# Tuning a minibinder against an IrrE N-terminal-like domain protein

The starting design was an 89-residue, four-helix minibinder that sat over a long loop of its target, an IrrE N-terminal-like domain-containing protein from unclassified Chloroflexota.

Target sequence: MVKVHADLPPLPLRPRAWQWLQWYGVRVVVKDPHSTRGGGLWWPDKKLVELETAQEEAAIHELAHAWWEEQRKNVSVRTTFSEMVRRLSQETDSRYRRAAGLAYVYEHGDPNTGFKGMFQPDGTIIDWEQYAGLASGIMGQPALLPPYIRGFYTELFDFDNNGEGN

Starting binder: MSEEEREEKARALRKALESLDQAEELLDKVAEGRKEEALEAMRRLSGGSDEELEQIYRGLRDPAARARVRERIRKIREKLEAMLAEVER

Folding the sequences together gives this model.
């Protein structure tokens, strides 16, 4: 668990991932920590995570954008990820029913994190919204994902200590 | 589900449906060759680098690509409307 902003609870990020994001120049701003308005934005040119309020889900979503910014420069990485999201949206294994439902929602919109609706020419939603949407949908818990997509999140989030600890 | 949770979900579903309307308007701008308006709409919808948005724009100039995306939007709209109906029954 990592403290990224005074007004946020500790997040389930790996300490090394947060150190890298800080080195990368990511700043986090909470506009009104007592607001009931949710949501946020990632501004890639400013390297800014801007949150309307101190919501953990929105923070995870926008920090996932920041992390994915470098990972997605590798075309094979981002295209494989999008294929695995499409596969996950059709997953029938009951162990992953929630994750499959989340993948379907993020492929088609997530009401709580702000559906953007941007489609690529192949009919998929743009990879950076898929990545961030799944990240917040699983609340930084890679164990909720089947193995074929889980690895995309285990360097960002603490997999062996998914925020519950002992 | 509590009434408060039901109302929140319904509001969110309606917001998602509005976003699909914006996606269709974007496709119309692309089809008409209104490049600067399409790029601005893409930026508002999701952000991203100018270079990547231009690549997406060029790909969506293909009528087959737009038809593929419109079919996806139609299917998503059907499911969101069904979910909204279930929430409001």
């Amino acid at each position: 668990m990592v403290k990224v902003h005074a007004d946020l609870p500790p997040l389930p990020l790996r300490p090394r991932a947060w150190q890298w994001l800080q080195w990368y120049g990511v700043r986090v701003v909470v506009k009104d920590p007592h607001s009931t308005r949710g949501g946020g934005l990632w501004w890639p040119d400013k390297k800014l995570v801007e949150l309307e309020t101190a919501q953990e889900e929105a923070a995870i979503h926008e920090l996932a954008h920041a992390w994915w910014e470098e990972q997605r420069k590798n075309v094979s990485v981002r295209t494989t990820f999008s294929e695995m999201v499409r596969r996950l949206s059709q997953e029938t294994d009951s162990r992953y029913r929630r994750a499959a439902g989340l993948a379907y929602v993020y492929e088609h919109g997530d009401p709580n994190t702000g559906f953007k609706g941007m489609f690529q020419p192949d009919g998929t939603i743009i990879d950076w919204e898929q990545y961030a949407g799944l990240a917040s949908g699983i609340m930084g818990q890679p164990a909720l994902l089947p193995p074929y997509i889980r690895g995309f999140y285990t360097e960002l989030f603490d997999f062996d200590n998914n925020g519950e600890g002992n | 589900m509590s009434e408060e949770e039901r109302e929140e979900k319904a509001r969110a579903l309606r917001k998602a449906l509005e976003s699909l309307d914006q996606a269709e308007e974007l496709l119309d701008k692309v089809a008409e060759g209104r490049k600067e308006e399409a790029l601005e709409a893409m930026r508002r919808l999701s952000g991203g680098s100018d270079e990547e948005l231009e690549q997406i724009y060029r790909g969506l100039r293909d009528p087959a690509a737009r038809a593929r995306v419109r079919e996806r939007i139609r299917k998503i709209r059907e499911k969101l409307e069904a979910m909204l109906a279930e929430v409001e029954r």

Binder residues L20, A23, V69, I73 and I76 gathered around the target's F119, while M42, S46 and L53 met its M118. Both chains had an R72: the target's formed a salt bridge with binder E52, and the binder's with target E107.

Structures and outcomes alike were computed, so each verdict came from a prediction, not an assay. Mutations are always in the binder, and each mutant was built on the incumbent, the best design so far.

## 1. G47I/I76L

Binder G47, in a loop, grazed target M118 and W128, and I76 in helix 4 rested on target H108 and F119. Relative to the incumbent, the pair was predicted to strongly disfavor complex formation. No reliable pose emerged. Isoleucine may have strained a loop suited to glycine, though I76L could also have been responsible.

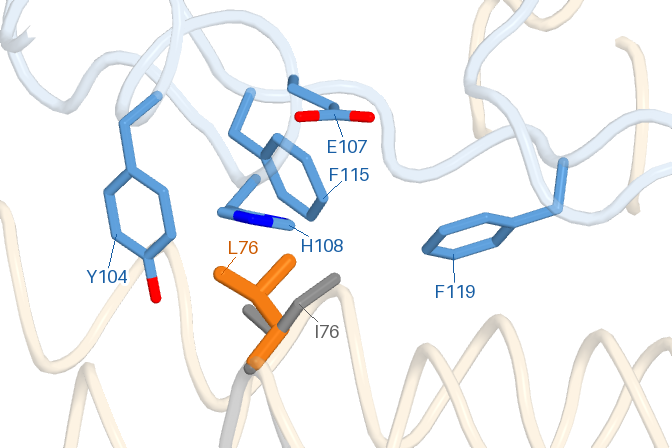
I76L on the earlier design's pose near target H108 and F119, with the old side chain gray, the new one orange and target residues blue. These views use one predicted model apiece and draw its polar contacts as dashes; a bond that most other predictions lack is treated as absent in the text.

## 2. G59E/R72N

Binder G59 in helix 3 skimmed target P121. Binder R72, besides its salt bridge, lay against target F119 and hydrogen-bonded to the target's G123 backbone. Judged against the incumbent, the mutations greatly diminished predicted binding. The binder could not be placed confidently, perhaps because asparagine lacks arginine's reach and charge.

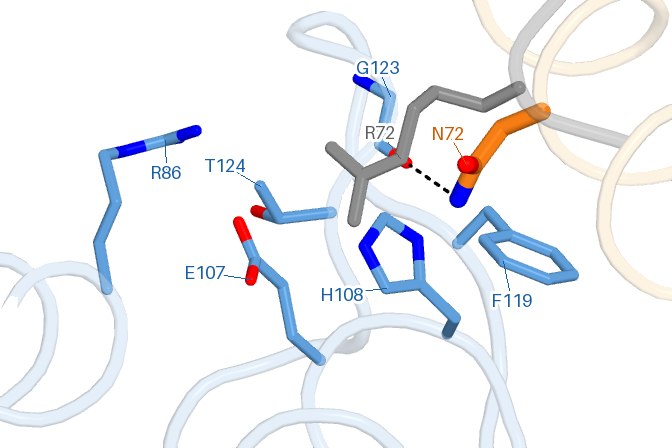
R72N with target E107, H108, F119 and G123.

## 3. R68E/R72L

Both arginines sat in binder helix 4, R68 hydrogen-bonding to the target's P121 backbone and R72 pairing with target E107. For this binder, replacing them was predicted to hinder binding badly. The pose became uncertain. Removing two positive charges and adding a negative one may have been a poor match for target E107 and D122.

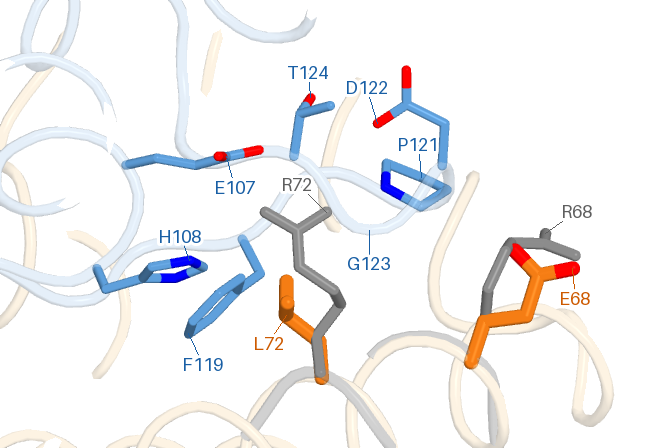
R68E/R72L on the earlier design's pose, with target E107, F119, P121 and D122.

## 4. A23M/E52D

Binder A23 in helix 1 touched target F119, and E52 in helix 3 met target R72 and W128. Honestly, this mutant looked like a large improvement in the prediction, and it became the incumbent.

M23 reached both target M118 and F119, while D52 kept the glutamate's partners. Binder I56 picked up target M118, although L20 left target F119 and S19 lost its hydrogen bond to the target's F115 backbone. Methionine plausibly filled hydrophobic space that alanine left empty, but neither mutation was tried alone.

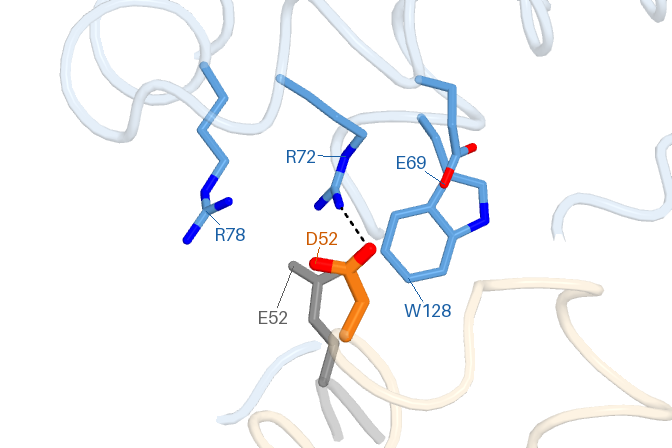
E52D with target E69, R72, R78 and W128.

## 5. G47A/R68E

Binder G47 now had no steady target contact, and R68 still bonded to the target's P121 backbone. The computed verdict was a heavy loss, with no dependable pose. Losing the loop glycine or putting an acid near target D122 could each have explained it.

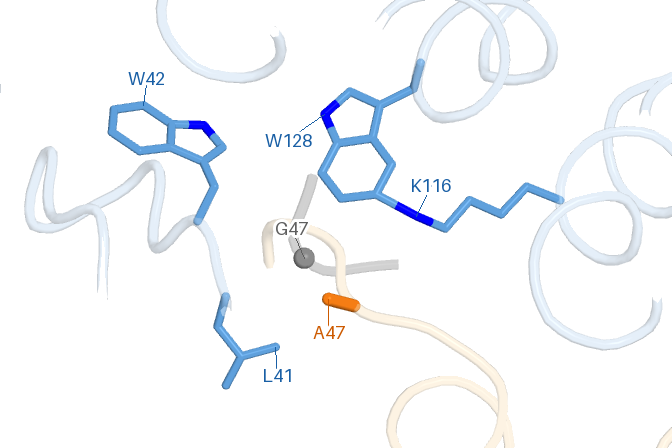
G47A with target L41, W42, K116 and W128.

## 6. M42F/D52E

Binder M42 in helix 2 leaned on target M118, and D52 engaged target R72 and W128. With these mutations, the modelled complex seemed far more loosely bound. Its geometry was unresolved. A rigid ring may not have fitted where methionine could bend, or the longer acid may have sat less well.

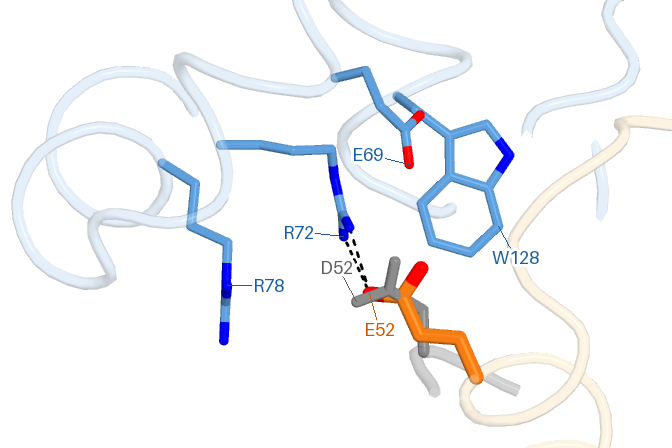
D52E beside target E69, R72, R78 and W128.

## 7. I56M/G59Y

In binder helix 3, I56 contacted target M118 and G59 brushed target P121. Relative to the incumbent, the pair seemed to sharply disfavor the predicted complex. Crowding against the target loop was one possible cause, but there was no trustworthy pose to check.

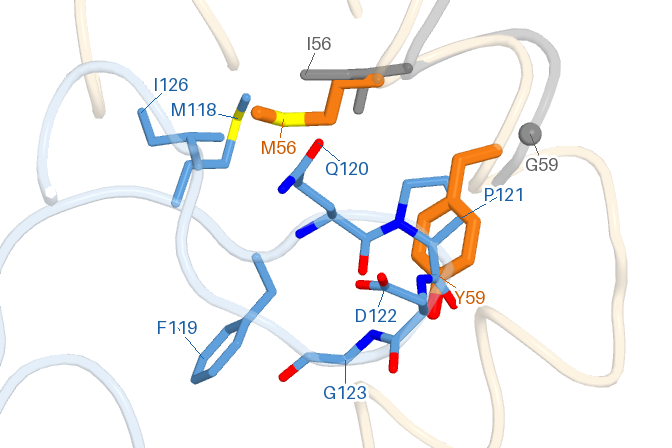
I56M/G59Y on the earlier design's pose, along target M118 through G123.

## 8. G59D/M83Q

Binder G59 lay just within reach of target P121, and M83 in helix 4 covered target P111 and N112. Against the incumbent, this mutant showed much weaker predicted binding. D59 settled onto target P121, but Q83 kept only glancing contact with the methionine's partners. Trading a greasy side chain for an amide may have cost packing, and an acid gains little against proline.

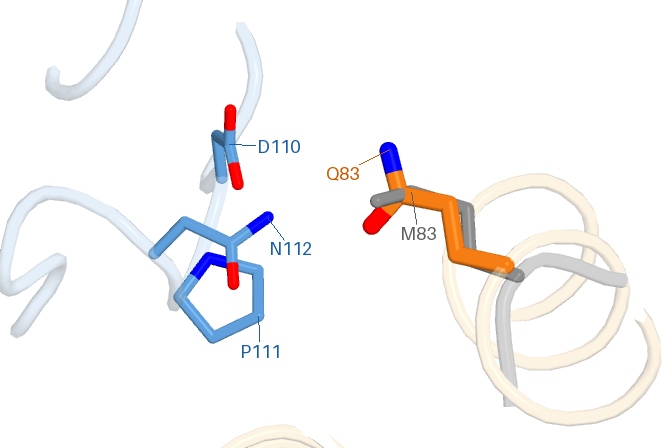
M83Q with target D110, P111 and N112, the old binder laid onto the new pose.

## 9. L20I/R68I

Binder L20 in helix 1 sat against target F115, and R68 donated its hydrogen bond to the target's P121 backbone. The pair was predicted to help binding and was carried forward.

I20 stayed on target F115, while I68 only brushed target D122 and G123, so the hydrogen bond was dispensable here. Binder L45, I56 and I76 gained target M118, Q120 and G109 respectively, and L80 lost target P111. The benefit may have come from a subtle reseating of the helices.

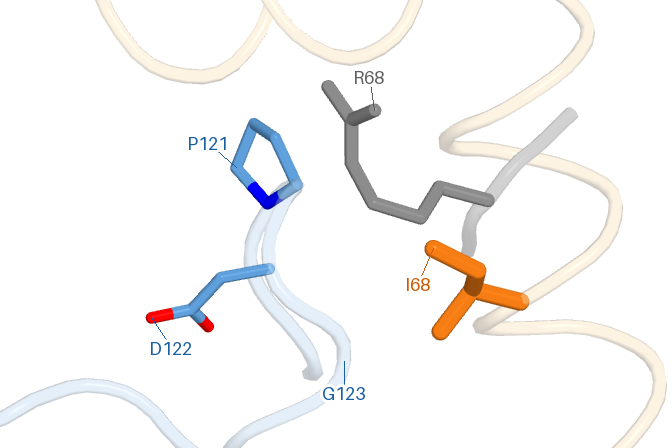
R68I with target P121, D122 and G123.

## 10. L13A/D52N

Binder L13 in helix 1 hardly reached target N112, whereas D52 now bridged target R72 and R78 and lay against target W128. This one looked like a big step backward computationally, and it gave no convincing pose. Asparagine keeps aspartate's size but not its charge, making the salt bridges the likelier suspect, though L13A was not cleared.

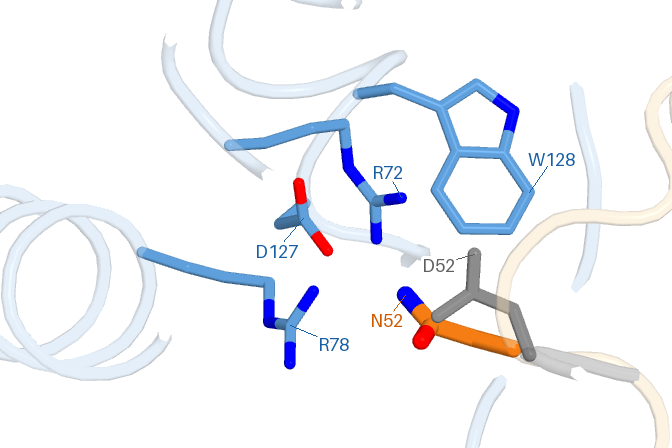
D52N on the earlier design's pose, with target R72, R78 and W128.

## 11. L60F/R72F

Binder L60 in helix 3 touched target P121. Binder R72 lay along target H108 and F119, hydrogen-bonding to that histidine and the target's G123 backbone. The predicted verdict was a loss.

F60 spread across target F119, Q120 and P121, but F72 met only target G123. Binder L53 and I56 gained target W128, while contacts with target Q120 (from I56) and G109 (from I76) disappeared. The added packing apparently did not repay the lost hydrogen bonds.

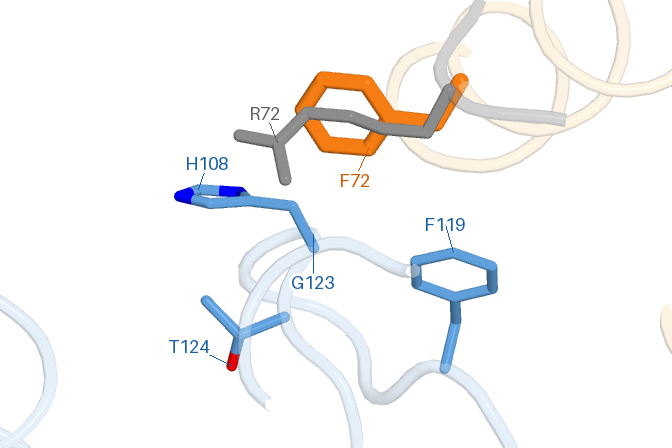
R72F with target H108, F119, G123 and T124.

## 12. L26Y/L53Y

Binder L26 in helix 1 grazed target M118, and L53 in helix 3 grazed target M118 and W128. With two tyrosines, the modelled complex seemed much more loosely bound. Y26 found no steady partner, Y53 only skimmed target W128, and binder S46 and I56 came off target M118. The rings probably disturbed the packing around that methionine.

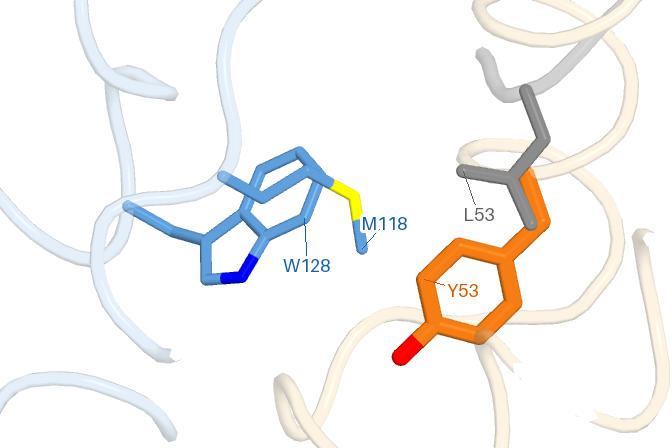
L53Y with target M118 and W128.

## 13. M23A/D52E

These mutations restored two starting residues. Binder M23 had spanned target F115, M118 and F119, and D52 had paired with target R72 and R78. Relative to the incumbent, the reversion was predicted to strongly disfavor complex formation. No clear pose remained, supporting the value of M23 and D52 together without separating them.

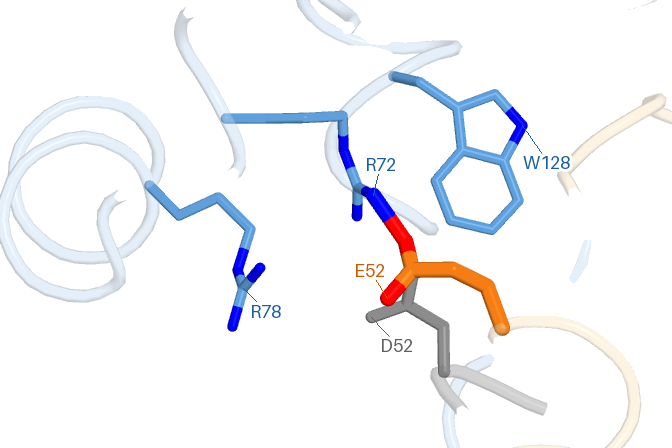
D52E with target R72, R78 and W128.

## 14. I20L/M23A

In binder helix 1, I20 touched target F115, and M23 touched target F115, M118 and F119. Judged against the incumbent, predicted binding fell steeply.

L20 still met target F115, but A23 had no lasting contact. Binder R72 lost target H108, and binder D50 and D52 sat near the like-charged target D45 and E69. Since both mutants carrying M23A fared badly, methionine probably helped seat the interface.

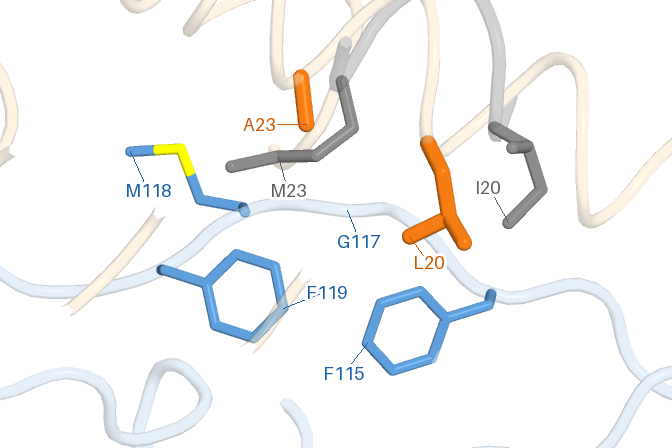
I20L/M23A with target F115, G117, M118 and F119.

## 15. I68K/K79N

In binder helix 4, I68 lightly touched target D122 and G123, and K79 rested on target P111. The pair was expected to help binding, and it became the incumbent.

K68 made fuller contact with target D122 and G123. N79 stayed against target P111 and added hydrogen bonds to its backbone and to target N112. The short amide likely suited this polar loop edge, and lysine may have suited the nearby acid, although no salt bridge appeared there.

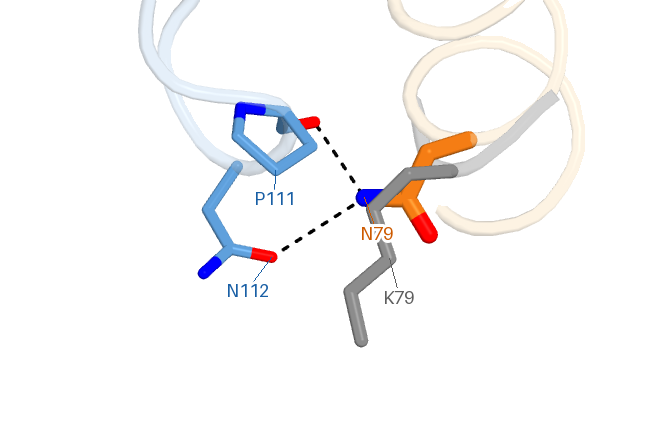
K79N with target P111 and N112.

## What this target wants from a binder

The best design was mutant 15, carrying L20I/A23M/E52D/R68K/K79N. It was predicted to bind far better than the start, with a confidently modelled interface.

Final binder: MSEEEREEKARALRKALESIDQMEELLDKVAEGRKEEALEAMRRLSGGSDEDLEQIYRGLRDPAARAKVRERIRKIRENLEAMLAEVER

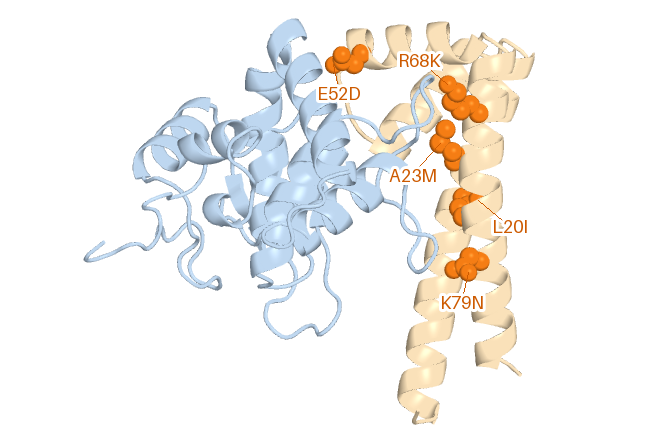
The whole final complex, target pale blue and binder pale orange, with side chains that differ from the start as orange spheres.

The predictions favored a largely aliphatic cradle for target F115, M118 and F119, with binder M23 spanning all three, supported by I20, M42, L45, I56, V69 and I73. Around it, they favored specific polar binder residues: D52 for target R72, R72 for target H108, and N79 for target P111 and N112. Binder position 68 accepted arginine, isoleucine or lysine.

They disfavored mutants that shortened binder M23, neutralized or lengthened D52, replaced R72, G47 or G59, put glutamate at 68, or added aromatic bulk around the cradle. Every mutant changed two positions, so these single-residue preferences remain inferences.